# Editing a minibinder against a leucine rich repeat variant

The target is a leucine rich repeat variant from Actinomycetes, and the sequence shown may be just one domain of the protein.

Target sequence: MRTSRTHHTSPTELRKRAWRSLIDGLAVHADDEDPAVRALAARDPKVPPAAVEGLTRDPDPAVRAAFARHPSLPPSRLAELLDDEELVHHAAANPALPAPAFRALVSTCAGSDDGE

Its site is a mostly helical surface that mixes nonpolar side chains with a few charged ones. The binder, a 69-residue minibinder, meets it with two helices.

Starting design: SRIERLLRRLEKASRRNIRQLRRQLARVRRRIRRARSEEERRELEREERELKKQLRQQKEAYKETKRLL

Here is the predicted structure of the unmutated complex.
Amino acid sequence: MRTSRTHHTSPTELRKRAWRSLIDGLAVHADDEDPAVRALAARDPKVPPAAVEGLTRDPDPAVRAAFARHPSLPPSRLAELLDDEELVHHAAANPALPAPAFRALVSTCAGSDDGE
Amino acid sequence: SRIERLLRRLEKASRRNIRQLRRQLARVRRRIRRARSEEERRELEREERELKKQLRQQKEAYKETKRLL
């Protein structure tokens, strides 16, 4: 018999599922009055790209830094942040920049950059 | 061109980030050697793993940027 019980999932796997569920719920806090709570929402990878972009303009610098590093930051906003003296180092550390995402950014700029 | 400007900015920022991460990693490693409890040691080792991940990611971005320049 396959281990057909739902609990044949190991205790470690159950903790991982609980953790994933908690993280997935953090996006609702992106509008919180407390900037520390808004910054916590950056842990949720499912924050909509438009919200991520808006939060890079948040009045609180810790929120701006957190969302400059968010994997769902739109490529056009990421490129703008590379010119931003405050946020450039956070934008450069964005996990979307390693190989695949970086090539997409370069391809997007190459296709639209005819201003030379 | 705009592409070349972006790549040069990314190269500069990545290089600076790598230096900062290496400095932070060295500090965390010294604190691990001096940890007073197993709980403190485990917390510091978690920080070390995160910094190593960030350093790998930043080095990868730096190498790709240099390759494209």

Every structure and outcome here is computed, with no laboratory measurement behind it. Each step edits the best design so far, called the parent sequence, and is compared with it. Edited positions always belong to the binder.

## Step 1: p.Leu6Ile

How is p.Leu6Ile expected to bind relative to the parent sequence?

Prediction: Binding is likely impaired. Leu6, in the first helix, rests against target Ala79 and Leu82, whereas the variant has no reliable placement. Isoleucine branches closer to the backbone, which may fit poorly in this particular sequence. Leu6 stays.

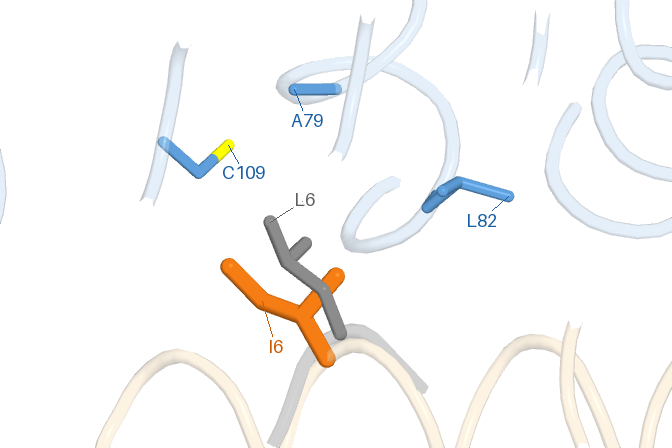
Close-up of p.Leu6Ile overlaid on the parent pose near target Ala79, Leu82 and Cys109, with the old side chain gray, the new one orange and target residues blue. Only one of the repeated predictions is pictured each time, with dashes for its possible hydrogen bonds; the text counts only contacts that most of the models share.

## Step 2: p.Ile3Leu

In what direction, if any, would p.Ile3Leu move binding?

Prediction: Upward. Near the start of the first helix, Ile3 touches target Cys109 and Ala110, while leucine touches only Ala110. The contacts do not explain the gain, though leucine generally suits helices better. The edit is carried forward.

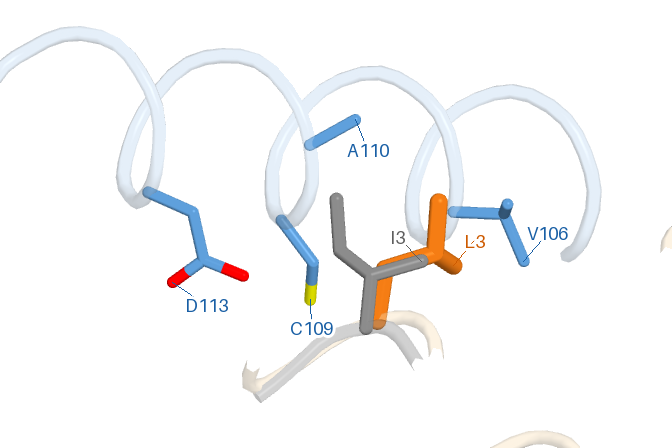
Close-up of p.Ile3Leu with target Val106, Cys109, Ala110 and Asp113.

## Step 3: p.Ser1Glu

Would dropping p.Ser1Glu mean missing a better binder?

Prediction: No, binding declines sharply. Ser1, at the binder's nonhelical tip, has no lasting target contact, yet the glutamate variant cannot be placed with confidence. Repulsion from nearby target Asp113 and Asp114 is one possible cause. Ser1 remains.

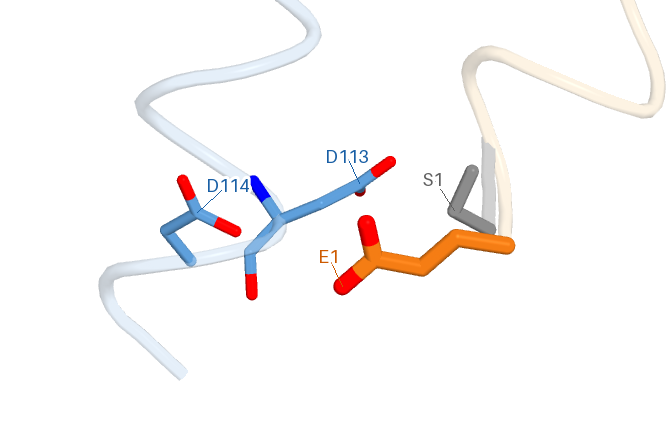
Overlay of p.Ser1Glu on the parent pose beside target Asp113 and Asp114.

## Step 4: p.Ala13Gly

Could p.Ala13Gly weaken the interaction with the target?

Prediction: Yes, it likely weakens it greatly. The methyl group of Ala13, in the first helix, nestles against target Val88 and His89. With glycine the pose is uncertain, plausibly because that packing is gone and the helix is more flexible. Alanine is retained.

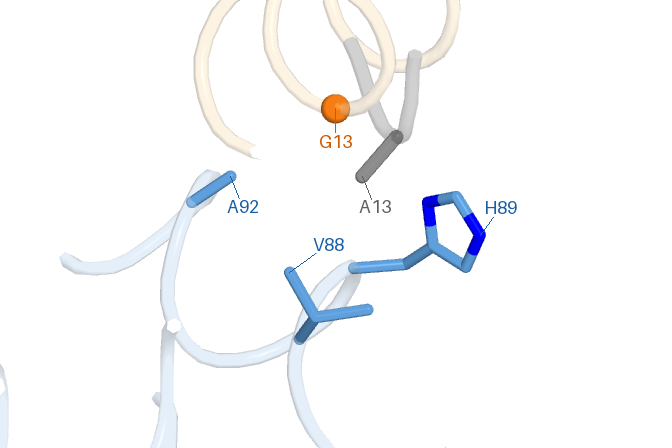
Close-up of p.Ala13Gly with target Val88, His89 and Ala92.

## Step 5: p.Gln57Glu

What is the verdict on p.Gln57Glu?

Prediction: Strongly detrimental. Gln57, in the second helix, lies against target Pro95, and the variant finds no dependable pose. Glutamate has almost the same shape, so the cost may come from placing a charge against a nonpolar ring. The edit is discarded.

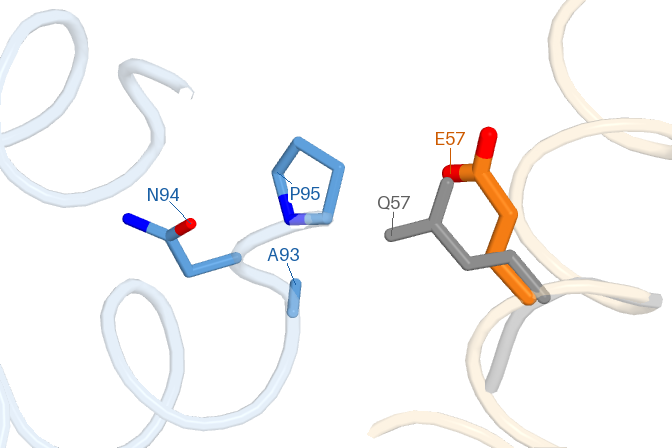
Overlay of p.Gln57Glu on the parent pose near target Ala93, Asn94 and Pro95.

## Step 6: p.Arg2His

What binding outcome is expected for p.Arg2His?

Prediction: Likely far worse than the parent sequence. Arg2, in the first helix, only grazes target Ala79, Cys109 and Asp113, but histidine leaves the placement unresolved. Arginine's reach and positive charge near the aspartate may matter more than those light contacts suggest. Arg2 stays.

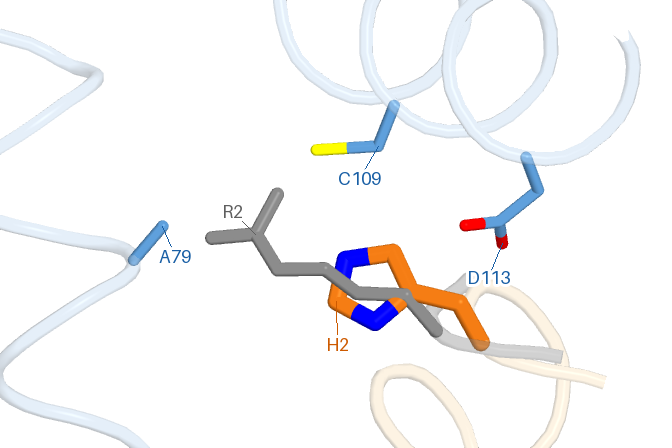
Overlay of p.Arg2His on the parent pose with target Ala79, Cys109 and Asp113.

## Step 7: p.Arg2Met, p.Leu3Tyr and p.Leu6Thr

Which way, if any, would p.Arg2Met, p.Leu3Tyr and p.Leu6Thr together move binding?

Prediction: Downward. In the parent sequence, Arg2 makes the light contacts just described, Leu3 meets target Ala110, and Leu6 brushes target Ala79, Leu82, Asp83 and Cys109. The variant has no trustworthy pose. Lost charge, added bulk or a smaller, more polar residue could each contribute, and their effects cannot be separated. None is kept.

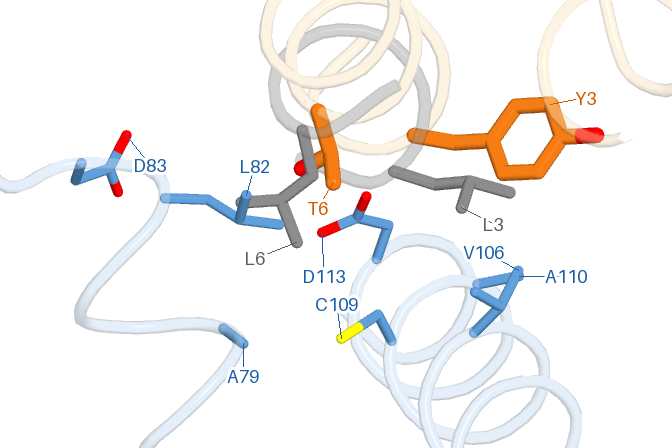
Overlay of p.Leu3Tyr and p.Leu6Thr on the parent pose, with target residues including Leu82, Cys109 and Ala110.

## Step 8: p.Leu10Phe

Would skipping p.Leu10Phe pass over a better binder?

Prediction: No, binding falls steeply. Leu10 reaches from the first helix into a nonpolar patch formed by target Ala92, Leu97 and Phe102. The variant's position is uncertain, suggesting that a larger, rigid ring fits badly despite being hydrophobic. Leucine remains.

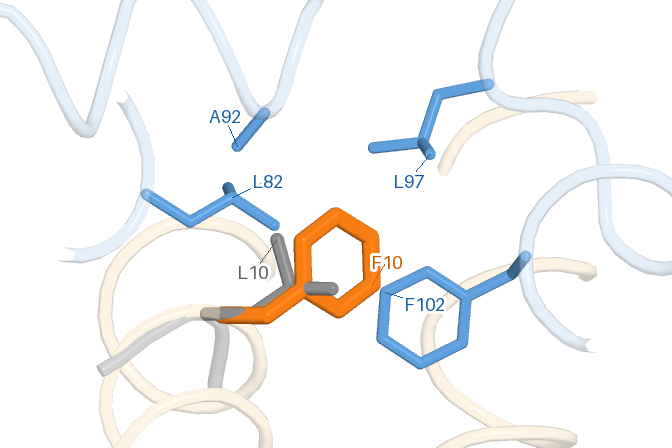
Close-up of p.Leu10Phe among target Leu82, Ala92, Leu97 and Phe102.

## Step 9: p.Leu10Arg, p.Gln54Arg and p.Ala61Ile

Could p.Leu10Arg, p.Gln54Arg and p.Ala61Ile together weaken the interaction?

Prediction: Yes, likely by a wide margin. Leu10 occupies its nonpolar patch, while in the second helix Gln54 skims target Arg69 and Ala61 has no consistent contact. No convincing pose emerges for the variant. A buried charge at 10, repulsion at 54 and crowding at 61 are all possible, with none isolated. The parent sequence stands.

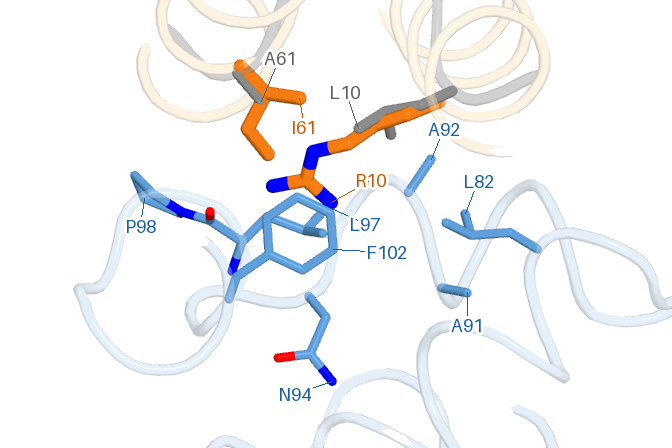
Overlay of p.Leu10Arg and p.Ala61Ile on the parent pose, with target residues including Ala92, Leu97, Pro98 and Phe102.

## Step 10: p.Arg5Tyr

How should p.Arg5Tyr be judged?

Prediction: Highly detrimental. Arg5, in the first helix, forms a salt bridge with target Asp83. Uncharged tyrosine cannot replace that pairing, which probably explains why the variant lacks a settled pose. Arg5 is retained.

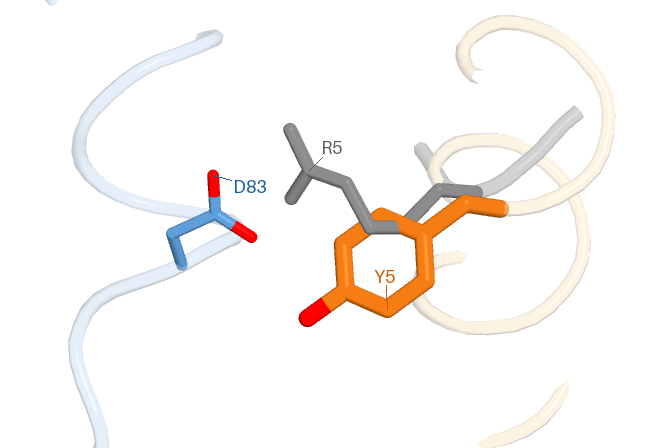
Overlay of p.Arg5Tyr on the parent pose beside target Asp83.

## Step 11: p.Gln58Lys

How should binding with p.Gln58Lys compare with the parent sequence?

Prediction: Likely severely impaired. Gln58, in the second helix, hydrogen-bonds to the backbone of target Ala92, and the lysine variant cannot be positioned reliably. Lysine may miss the amide's geometry, and it brings positive charge near target Arg69. Glutamine stays.

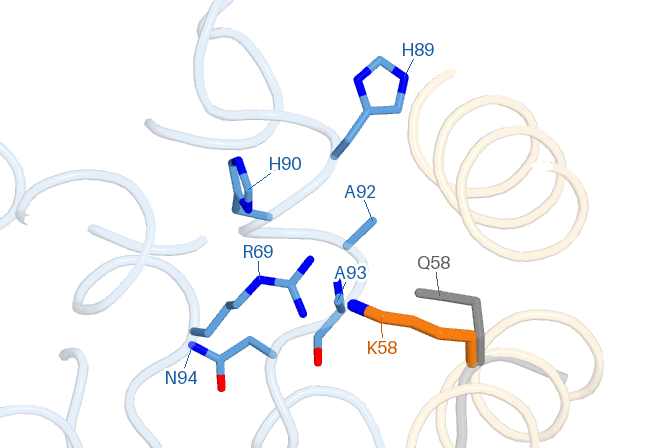
Overlay of p.Gln58Lys on the parent pose, with target residues including Arg69, His89 and Ala92.

## Step 12: p.Arg46Phe

In what direction, if any, would p.Arg46Phe shift binding?

Prediction: Upward. Arg46, in the second helix, has no persistent partner, whereas phenylalanine lies against target Lys16, outside the main site. An aromatic ring can pack along a lysine's hydrocarbon chain, and removing arginine may also ease charge repulsion. The edit joins the parent sequence.

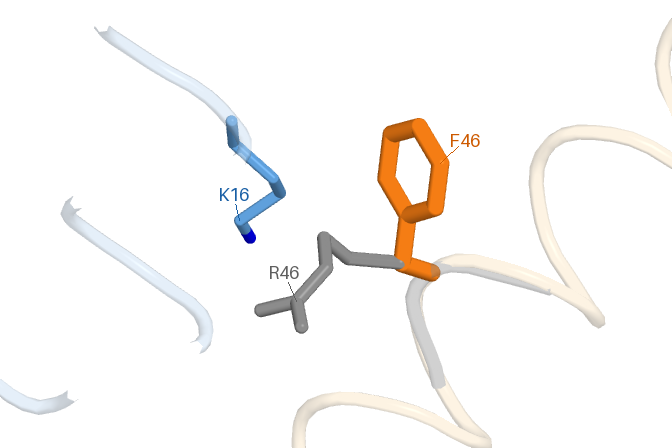
Close-up of p.Arg46Phe beside target Lys16, with the previous binder overlaid on the new pose.

## Step 13: p.Asn17Leu

Would leaving out p.Asn17Leu mean losing a better binder?

Prediction: No, binding drops substantially. Asn17, in the first helix, hydrogen-bonds to the backbone of target His89. Leucine is similar in size but its side chain cannot make that bond, a likely reason the pose becomes doubtful. Asn17 remains.

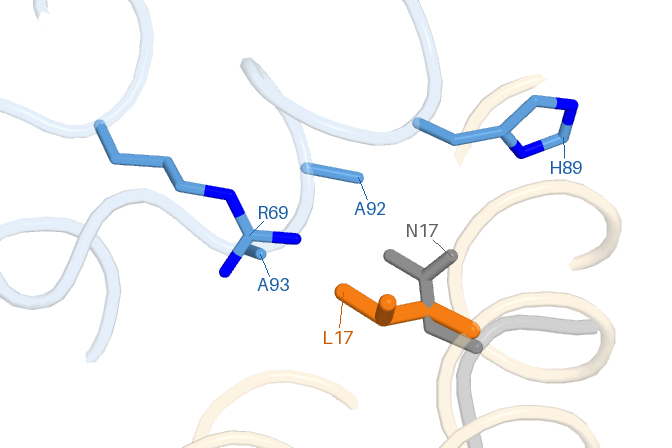
Overlay of p.Asn17Leu on the parent pose near target Arg69, His89, Ala92 and Ala93.

## Step 14: p.Leu6Ile, p.Ala61Thr and p.Glu64Ala

Could p.Leu6Ile, p.Ala61Thr and p.Glu64Ala together weaken the interaction?

Prediction: Unlikely; they should strengthen it. Where Leu6 makes only glancing contacts, Ile6 packs against target Leu82, Leu105 and Cys109. Ala61 skims target Leu97 and Pro98, while Thr61 settles against Leu97. Ala64, in the second helix, keeps the contact Glu64 has with target Phe102, without the charge. Elsewhere, Arg2 gains packing with target Cys109 and Ala13 with target Val88, while Leu10 loses target Leu97.

Closer nonpolar packing may explain the gain, but no single edit can take the credit. Alone in the starting design, p.Leu6Ile is predicted to hurt, so either its value depends on context or its companions outweigh it. All three are carried forward.

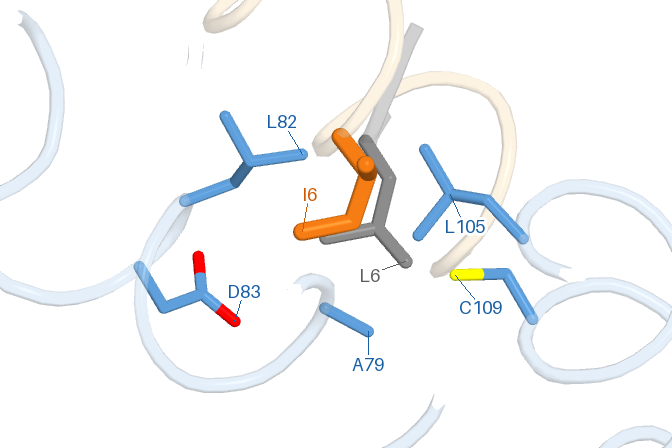
Close-up of p.Leu6Ile with target Ala79, Leu82, Asp83, Leu105 and Cys109.

## Step 15: p.Arg49Ala

What is the verdict on p.Arg49Ala?

Prediction: Neutral. Neither arginine nor alanine at this second-helix position holds a contact with the target, which fits the similar outcome. Elsewhere, Arg2 loses its packing against target Cys109 at no evident cost. The parent sequence is unchanged.

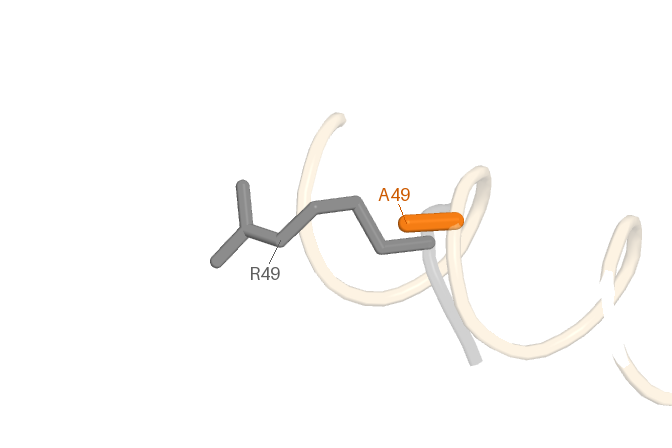
Close-up of p.Arg49Ala, with no target residue near enough to be drawn.

## Step 16: p.Glu60Arg

What is the expected effect of p.Glu60Arg relative to the parent sequence?

Prediction: Binding is likely much impaired. Glu60, in the second helix, leans on target Pro98. Arginine hardly reaches that proline, and the binder shifts on the target. A longer side chain of opposite charge may disturb how this arginine-rich helix sits. Glu60 stays.

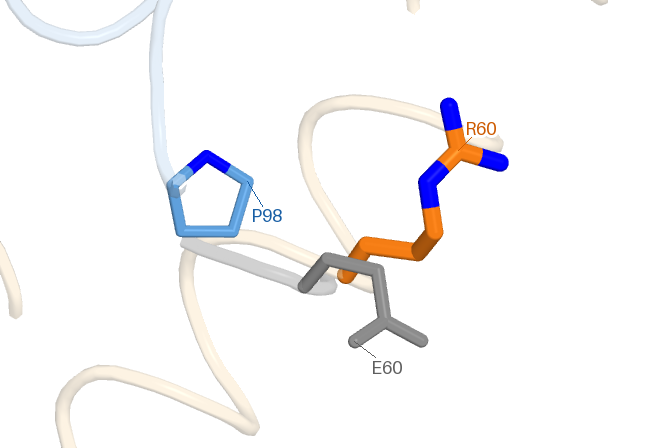
Close-up of p.Glu60Arg beside target Pro98.

## The resulting design

The overall best is the design from step 14, carrying p.Ile3Leu, p.Leu6Ile, p.Arg46Phe, p.Ala61Thr and p.Glu64Ala. It is predicted to bind far better than the starting design, with a confidently modelled interface. The contact between Phe46 and target Lys16 is not part of that final interface, so its role is uncertain.

Final design: SRLERILRRLEKASRRNIRQLRRQLARVRRRIRRARSEEERRELEFEERELKKQLRQQKETYKATKRLL

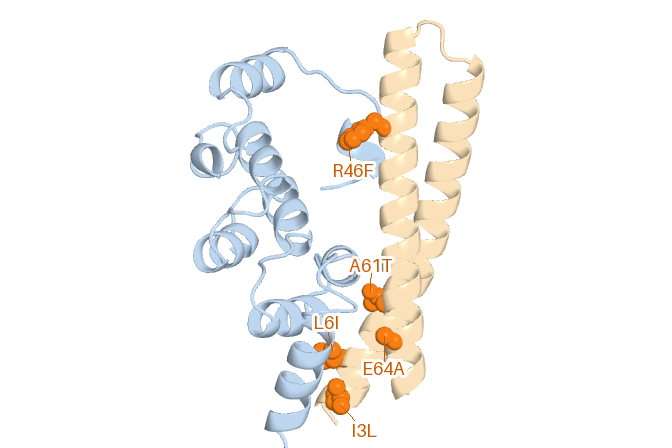
The whole final complex, with the target pale blue, the binder pale orange and side chains that differ from the start as orange spheres.

## What this target wants from a binder

The predictions favor aliphatic side chains along the first helix: Leu3 against target Val106, Cys109 and Ala110, Leu10 against target Ala92 and Phe102, and a small Ala13 against target Val88 and His89. Ile6 fits target Leu82, Leu105 and Cys109, but is favored only in the design that also has Thr61 and Ala64.

On the second helix, they favor neutral Gln57 at target Pro95 and Glu60 at target Pro98. Compact Thr61 and Ala64 meet target Leu97 and Phe102, and Leu68, never edited, covers target Phe102 and Val106.

The favored polar anchors are Arg5 and the unedited Arg9, both paired with target Asp83, and the amides of Asn17 and Gln58, which bond to the target backbone at His89 and Ala92. Arginine is also preferred at position 2.

The predictions argue against replacing those anchors, or placing an aromatic ring at 10, glycine at 13, glutamate at 1 or 57, or arginine at 60. Even a replacement of similar size can be costly when it changes the charge or removes a hydrogen bond.